# Reading a nanobody interface with ribosomal protein S30

The target is 30S ribosomal protein S30 from Cytophagales, possibly a single domain of it: MNYTENYKGIKVDIQSVDMNVGDSVQQEVRSCLDKLLRFTPEIIWADVYFKTEGSGNTNNTVGMKLGVPGNDVFAEDNGENLVPMLKSVTDKLVRQLQKNKG

The starting binder is a nanobody, numbered sequentially along its chain: QVKLEESGGGSVQAGGSLRLSCAASGHTISNNVMGWFRQVPGKEREGVARIRTDYGIIWYADSVRDRFTISQDNAKNTVYLQMNSLKLEDTAIYYCTLSYYKYEGYWRYIRVWGQGTQVTVSS

The two are predicted to dock like this:
Amino acid sequence: MNYTENYKGIKVDIQSVDMNVGDSVQQEVRSCLDKLLRFTPEIIWADVYFKTEGSGNTNNTVGMKLGVPGNDVFAEDNGENLVPMLKSVTDKLVRQLQKNKG
Amino acid sequence: QVKLEESGGGSVQAGGSLRLSCAASGHTISNNVMGWFRQVPGKEREGVARIRTDYGIIWYADSVRDRFTISQDNAKNTVYLQMNSLKLEDTAIYYCTLSYYKYEGYWRYIRVWGQGTQVTVSS
């Protein structure tokens, strides 16, 4: 599926391959962006992708790329549960943003 | 073309206050981030305070949190930095910035820099 929204001025693109992402996962993306905005106000776009590589929902990938000044930042995680994986991706991005000096 | 005009720098004793201003002129840019970086000669520029102007989302560097306040006047496309309880370590050239994305078949990031204004804090 493809889903696009403007969230607090961030152009958010969500793509999923071989799976659907429901409202609760989409709301978690917004929560993750709120957390990331606490570490920089200069997030202009976010590309989020979800895919499954196994039968059922046991081997999923979540990735997020952020458009920020300088170099874009990216993180991903692999696992079963999408919401914990989004939180993990977000924490990795926070660490990358904290290494940037402005 | 967007142009930034900075004002309000100068010299002050430690513990004092200064207020910086930055006015954006030219094309109006929605969904922008304005704010300040500072640079001590011989060191890298560091972020001080920034505001996502359409949404009021604010960021401060840890070293200035609770002492500096960024605010805006959207009618004038102007942001202000109120600097209180100034310390010797706040001595630097302060640069206003405006950042935004422009779509030209792909997203292009643009950051505009002001000319810089000196802030000097003495004991």

The site joins the target's K8–G9 loop, the helical residues L37–F39, the loop and strand running from T40 to W45, and the G67–P69 stretch. The nanobody's CDR1 and CDR2 loops lie toward G9 and P41, while CDR3 covers I44, W45 and P69. Among these backbone and nonpolar surfaces sits the target's acidic E42.

All structures and outcomes here are computed, with a model's assessment of the interface standing in for measurement. Edits always name binder residues, and each candidate is built on, and compared with, the best design so far.

## The CDR2 and CDR3 contacts

What does Y55I do? In CDR2, Y55 lies against the target's K8 and G9 and hydrogen-bonds to the G9 backbone.

Result: A large predicted loss, with no reliable pose. Glycine leaves backbone exposed, and a flat, polar-tipped ring probably covers it better than branched isoleucine can.

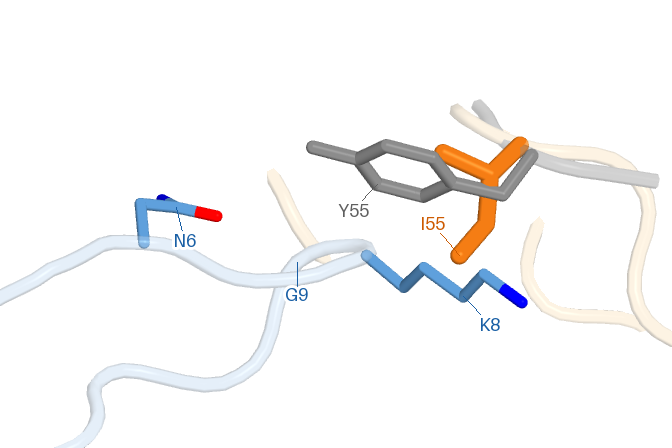
Y55I beside target N6, K8 and G9, with the old side chain gray, the new one orange and target residues blue. Only one of the repeated predictions is pictured each time, with dashes for its possible hydrogen bonds; the discussion ignores those that don't recur across predictions.

What about R111T? This CDR3 arginine forms a salt bridge with the target's E42 and touches P69.

Result: The candidate ranks far lower, and the model cannot place it confidently. Threonine is short and neutral, so losing the salt bridge is the likely cause.

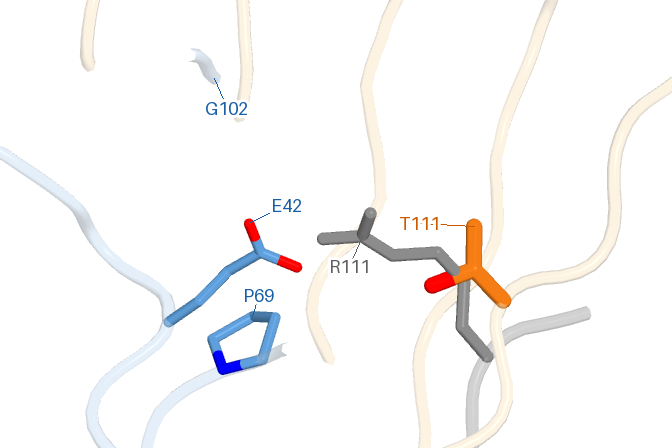
R111T with target E42, P69 and G102.

How does I57F/S99R fare? I57 in CDR2 rests on the target's K8 and L37, and S99 in CDR3 hydrogen-bonds to E42.

Result: Computed binding goes down sharply, leaving the pose uncertain. Both replacements are larger and could crowd the interface, even though arginine's charge complements E42. Their effects cannot be separated.

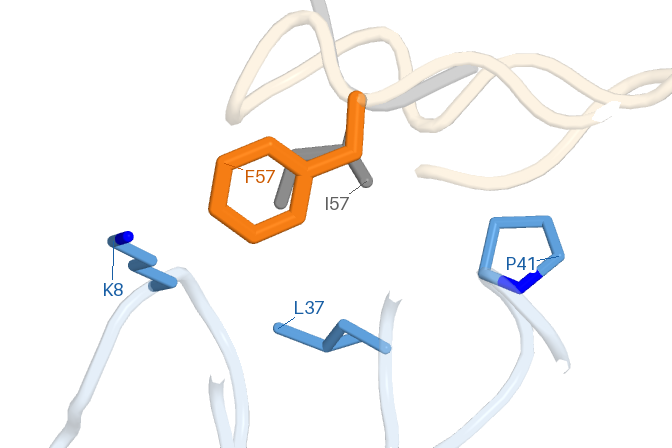
I57F, overlaid on the earlier pose, with target K8, L37 and P41.

## The patch around I44, W45 and P69

What follows from Y101M/Y109L in CDR3? Y101 contacts the target's I44 and W45 and hydrogen-bonds to the V68 backbone, while Y109 leans on P69.

Result: The pair is far inferior by the score and has no dependable pose. Two rings and their hydroxyls go at once, so greasy side chains alone may not suffice here.

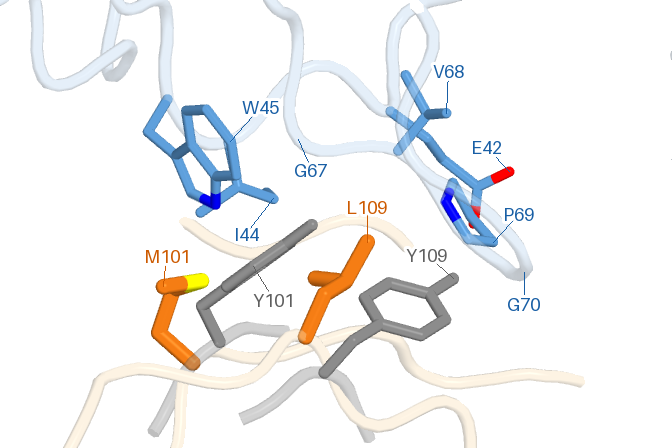
Y101M/Y109L with target residues including I44, W45, V68 and P69.

And I29F/Y101W? I29 in CDR1 has no steady target contact, whereas Y101 spans the target's I44, W45 and V68.

Result: A predicted gain, making this the best design so far. W101 packs against I44, G67, V68 and P69, giving up tyrosine's hydrogen bond and W45 contact. Its broader ring plausibly covers this patch better, though F29, still without steady contact, could contribute indirectly.

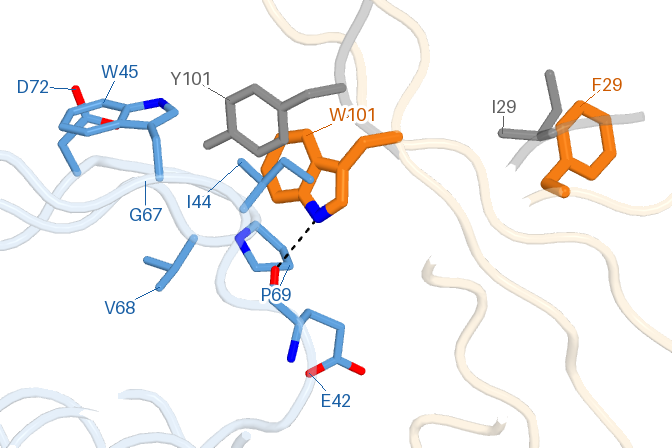
I29F/Y101W with target residues including I44, G67, V68 and P69.

What happens with T53V/W107Y? T53 in CDR2 makes no lasting contact, and W107 in CDR3 now sits on the target's I44 and W45.

Result: This candidate ranks higher, and both edits are carried forward. Y107 keeps those contacts and adds the target's K11, while V53 stays off the interface. Tyrosine may suit the boundary between a nonpolar patch and a lysine, but the pair does not isolate it.

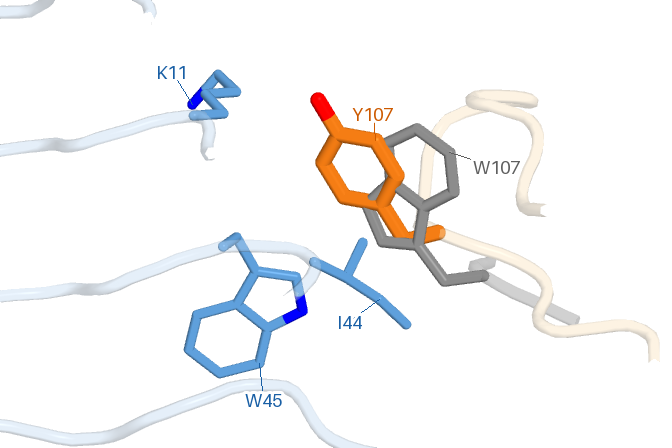
W107Y with target K11, I44 and W45.

Where does D54E/Y107W lead? D54 in CDR2 has no steady partner, and Y107 touches the target's K11, I44 and W45.

Result: The predicted effect is negative. E54 finds no partner either, and W107 loses K11. The binder's Y109 also lets go of I44, while R52 and W101 gain contacts. Those gains apparently do not compensate.

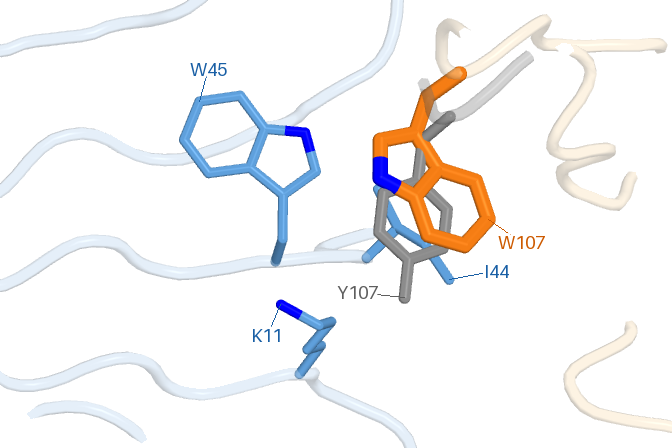
Y107W with target K11, I44 and W45.

What of I58T/Y107W? The same tyrosine on the target's K11, I44 and W45 is replaced, along with CDR2's I58, which lacks steady contact.

Result: Computed binding goes down steeply, and no convincing pose emerges. The drop exceeds that of the previous W107 candidate, so I58 may support its loop, although the contacts offer no explanation.

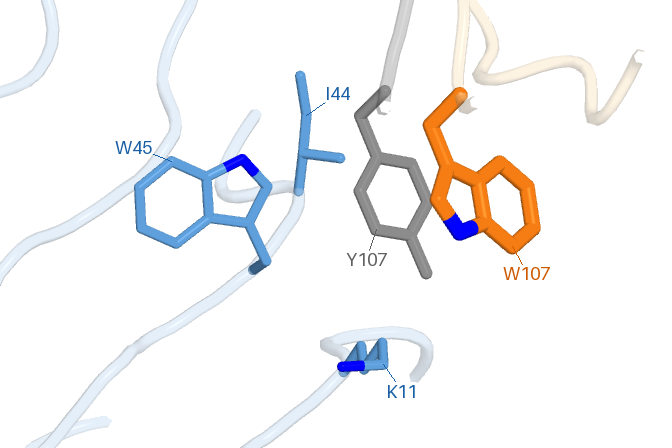
Y107W, overlaid on the earlier pose, with target K11, I44 and W45.

## The CDR2 turn and the surroundings of E42

How does Y55R compare? Y55 still covers the target's K8 and G9 and bonds to the G9 backbone.

Result: It is far inferior by the score, with an unresolved pose. Arginine can donate hydrogen bonds but brings positive charge near K8. Like isoleucine, it lacks the aromatic ring that this spot seems to favor.

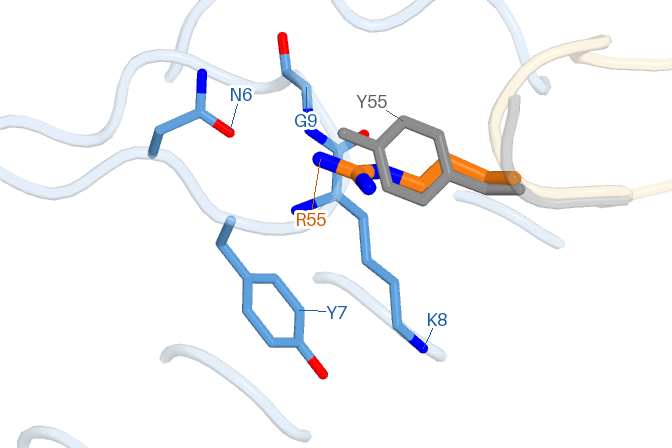
Y55R, overlaid on the earlier pose, with target N6, Y7, K8 and G9.

What does D54E do alone? The binder's D54 holds no steady contact with the target.

Result: The ranking is essentially unchanged, and D54 stays. Glutamate keeps the charge and still reaches nothing. This suggests that Y107W caused the predicted loss in D54E/Y107W.

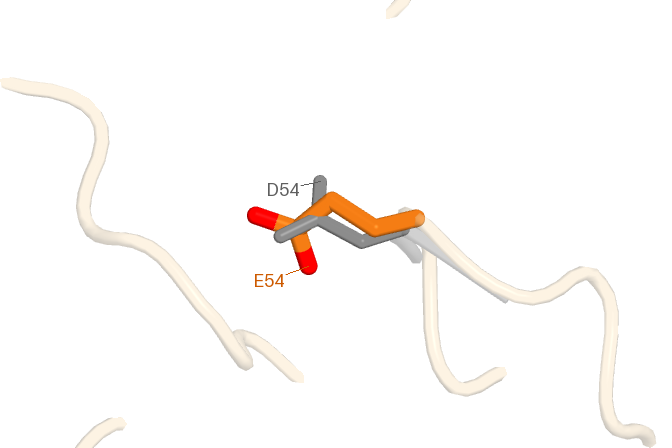
D54E, with no target residue near enough to be drawn.

What comes of Y109F? By now Y109 hydrogen-bonds to the target's E42 and packs against E42, I44 and P69.

Result: The candidate is superior by the score and becomes the best design so far. F109 retains the packing on E42 and P69. Hydrogen bonds to E42 from positions 109 and 99 disappear, but the binder's W101 gains one to the E42 backbone, plus contact with G67 and V68. Removing the hydroxyl may let CDR3 settle more favorably.

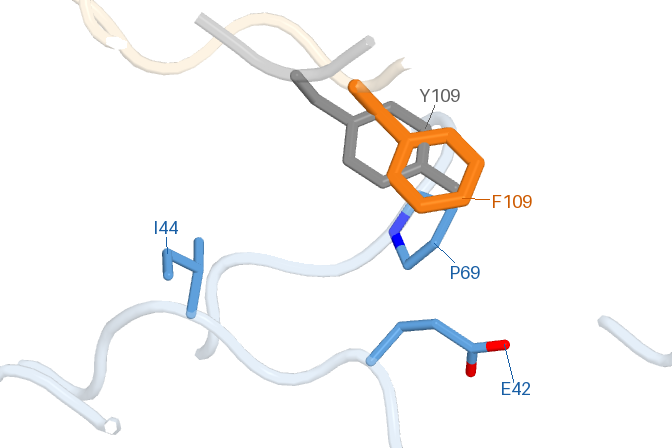
Y109F with target E42, I44 and P69.

## The backbone around G9 and P41

What is the effect of R52H/D54E? R52 in CDR2 hydrogen-bonds to the target backbone at K8, G9, P41 and I43 and touches L37. D54 has no steady contact.

Result: A large predicted loss, without a trustworthy pose. D54E was neutral earlier, which points to R52H. Histidine probably lacks the reach and the hydrogen-bond donors to tie two target loops together.

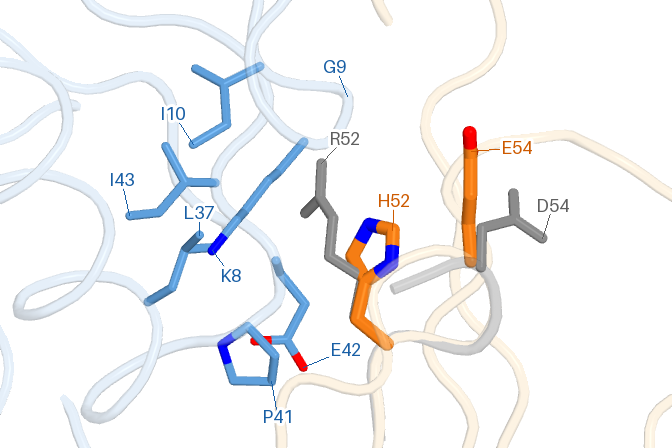
R52H/D54E, overlaid on the earlier pose, with target residues including K8, G9, P41 and I43.

What about R52G/R111G? R52 supplies that backbone network, and R111 pairs with the target's E42.

Result: The candidate ranks far lower and cannot be placed reliably. Glycine replaces neither interaction and may loosen both loops, so either edit could be responsible.

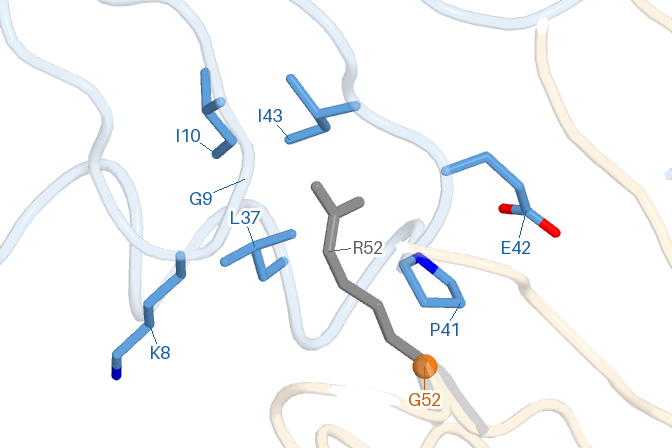
R52G, overlaid on the earlier pose, with target residues including K8, G9, P41 and I43.

And R52Y/Y55K? Both original residues engage the target's K8–G9 loop, with R52 also reaching P41 and I43.

Result: The predicted effect is strongly negative, and the pose is in doubt. CDR2 still offers a ring and a positive charge, but in exchanged places, suggesting that their exact placement matters.

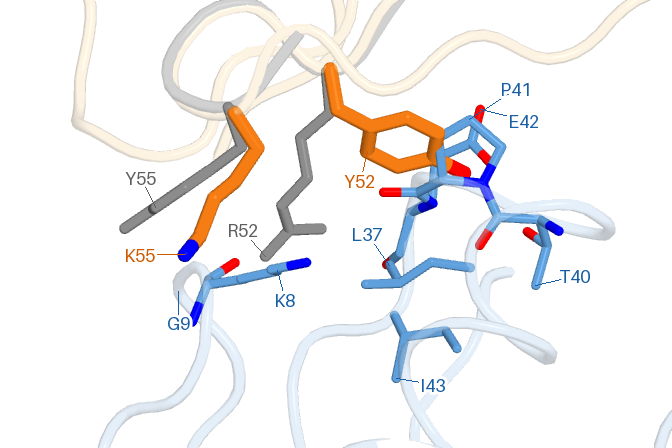
R52Y/Y55K, overlaid on the earlier pose, with target residues including K8, G9, P41 and I43.

How does V33I/Y55K do? V33 in CDR1 nestles against the target's P41 and E42, and Y55 lies over K8 and G9.

Result: Computed binding goes down heavily, with no settled pose. The missing Y55 ring could account for this, so the candidate says little about isoleucine at 33.

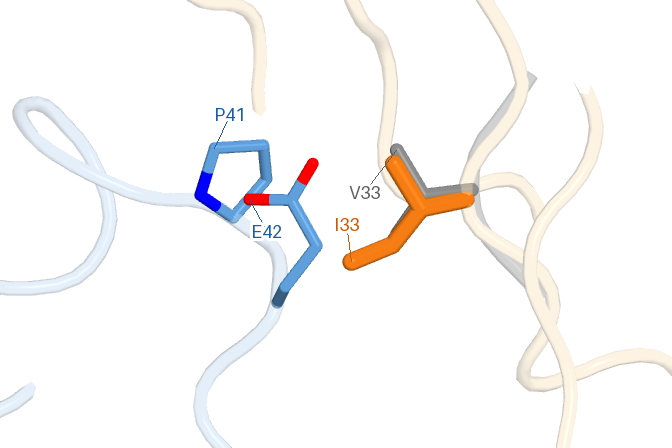
V33I, overlaid on the earlier pose, with target P41 and E42.

What happens with V33D/Y55A? Again V33 starts on the target's P41 and E42, and Y55 on K8 and G9.

Result: The candidate ranks far lower and adopts a different pose. A55 has no steady contact. D33 touches the target's W45 and forms a salt bridge with K65, but lies near the acidic D47 and D72. Repulsion from E42, the lost ring, or both may disfavor the original pose.

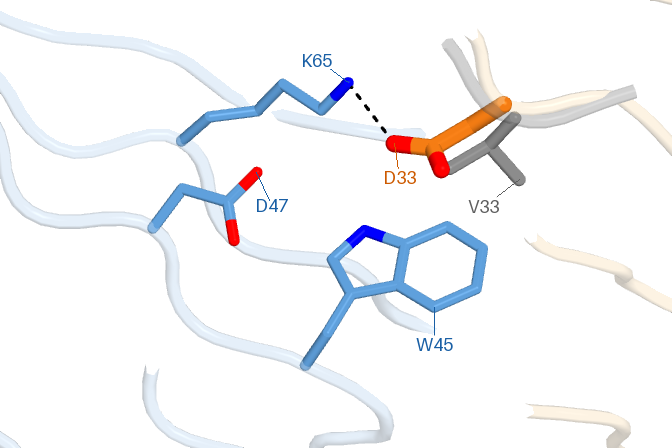
V33D with target W45, D47 and K65, the old binder overlaid on the new pose.

Where does R52P/I58T stand? R52 bonds to the backbone of both target loops, while I58 only grazes the target's R38.

Result: It is far inferior by the score. P52 touches only P41, and T58 has no steady contact. The binder's W59 and S99 regain hydrogen bonds, while W101 loses its bond to E42. Proline donates no hydrogen bonds, a likely cause, though I58T also appeared in an earlier large predicted loss.

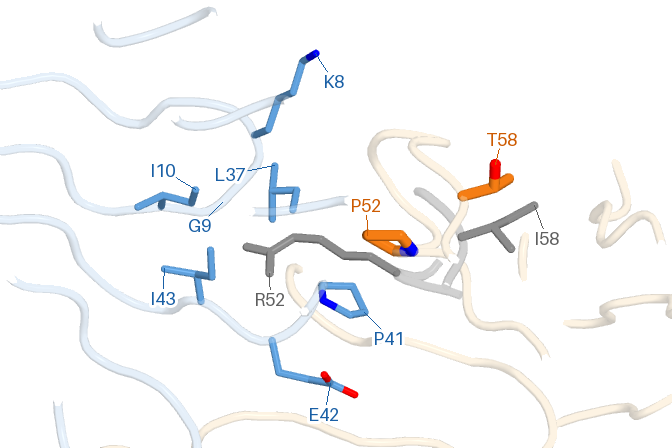
R52P/I58T with target residues including K8, G9, P41 and I43.

## The helix end and the rim

What does W59F/F109L bring? W59 in CDR2 covers the target's F39 and P41, and F109 rests on E42 and P69.

Result: A large predicted loss, although both smaller residues keep the same partners. Elsewhere, the binder's N31 loses G9, W101 loses its E42 hydrogen bond, and the binder's G47 gains a backbone bond with the target's K101. Smaller side chains may shift how the whole nanobody sits.

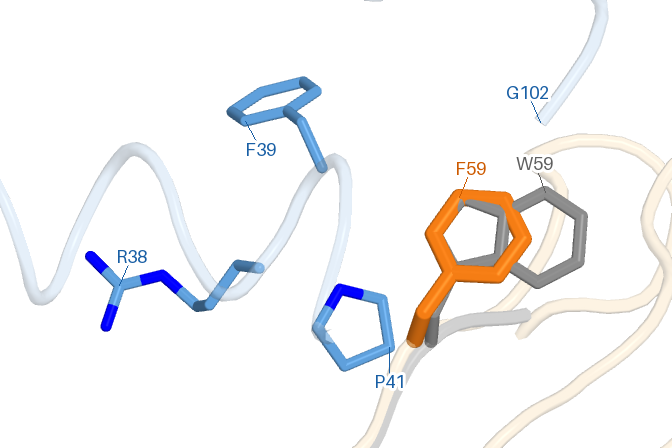
W59F with target R38, F39, P41 and G102.

What follows from N31Y/I57W? N31 in CDR1 touches the target's G9 and hydrogen-bonds to its backbone, while I57 contacts K8 and L37.

Result: The predicted effect is strongly negative, with no credible pose. Bulky rings may not fit these places. Both candidates with an aromatic at 57 rank far lower, but each carries another edit.

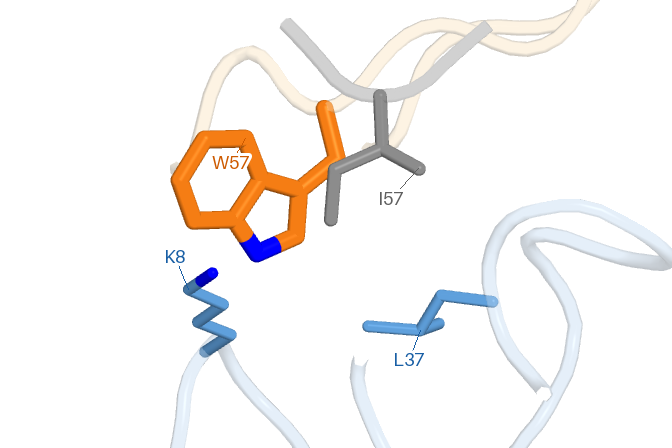
I57W with target K8 and L37.

## The whole interface

The best design overall carries I29F/T53V/Y101W/W107Y/Y109F. It ranks far higher than the start and has a confidently predicted interface: QVKLEESGGGSVQAGGSLRLSCAASGHTFSNNVMGWFRQVPGKEREGVARIRVDYGIIWYADSVRDRFTISQDNAKNTVYLQMNSLKLEDTAIYYCTLSYWKYEGYYRFIRVWGQGTQVTVSS

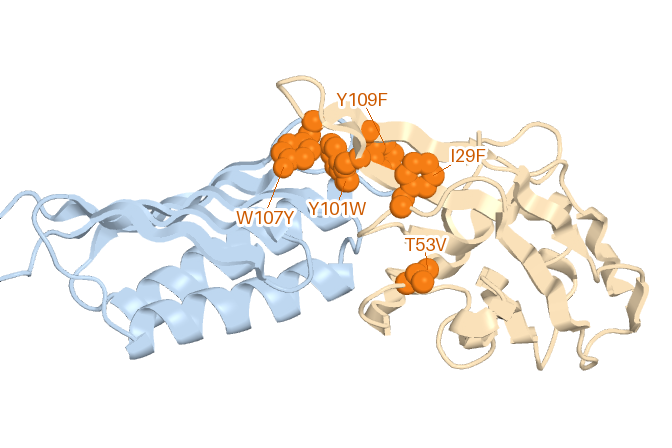
The final complex, with the target pale blue, the binder pale orange and the changed side chains as orange spheres.

What does this target want from a binder? The predictions favor arginine at binder position 52, bridging the target backbone at K8, G9, P41 and I43, and tyrosine at 55 over K8 and G9. They also favor positive charge at the target's E42, supplied by R111 alongside the untested R50.

Across the target's I44, W45 and P69, they favor fitted aromatic rings: tryptophan at 101, tyrosine at 107 and phenylalanine at 109. The evidence is most direct for F109, while W101 is never separated from F29. Paired edits more tentatively support keeping a small polar N31, compact nonpolar V33 and I57, and a broad W59.

The changes to avoid, by these predictions, are removing R52, R111 or the Y55 ring and, less certainly, making the CDR3 rings aliphatic, adding bulk at 31, 57 or 99, or placing an acid beside the target's E42.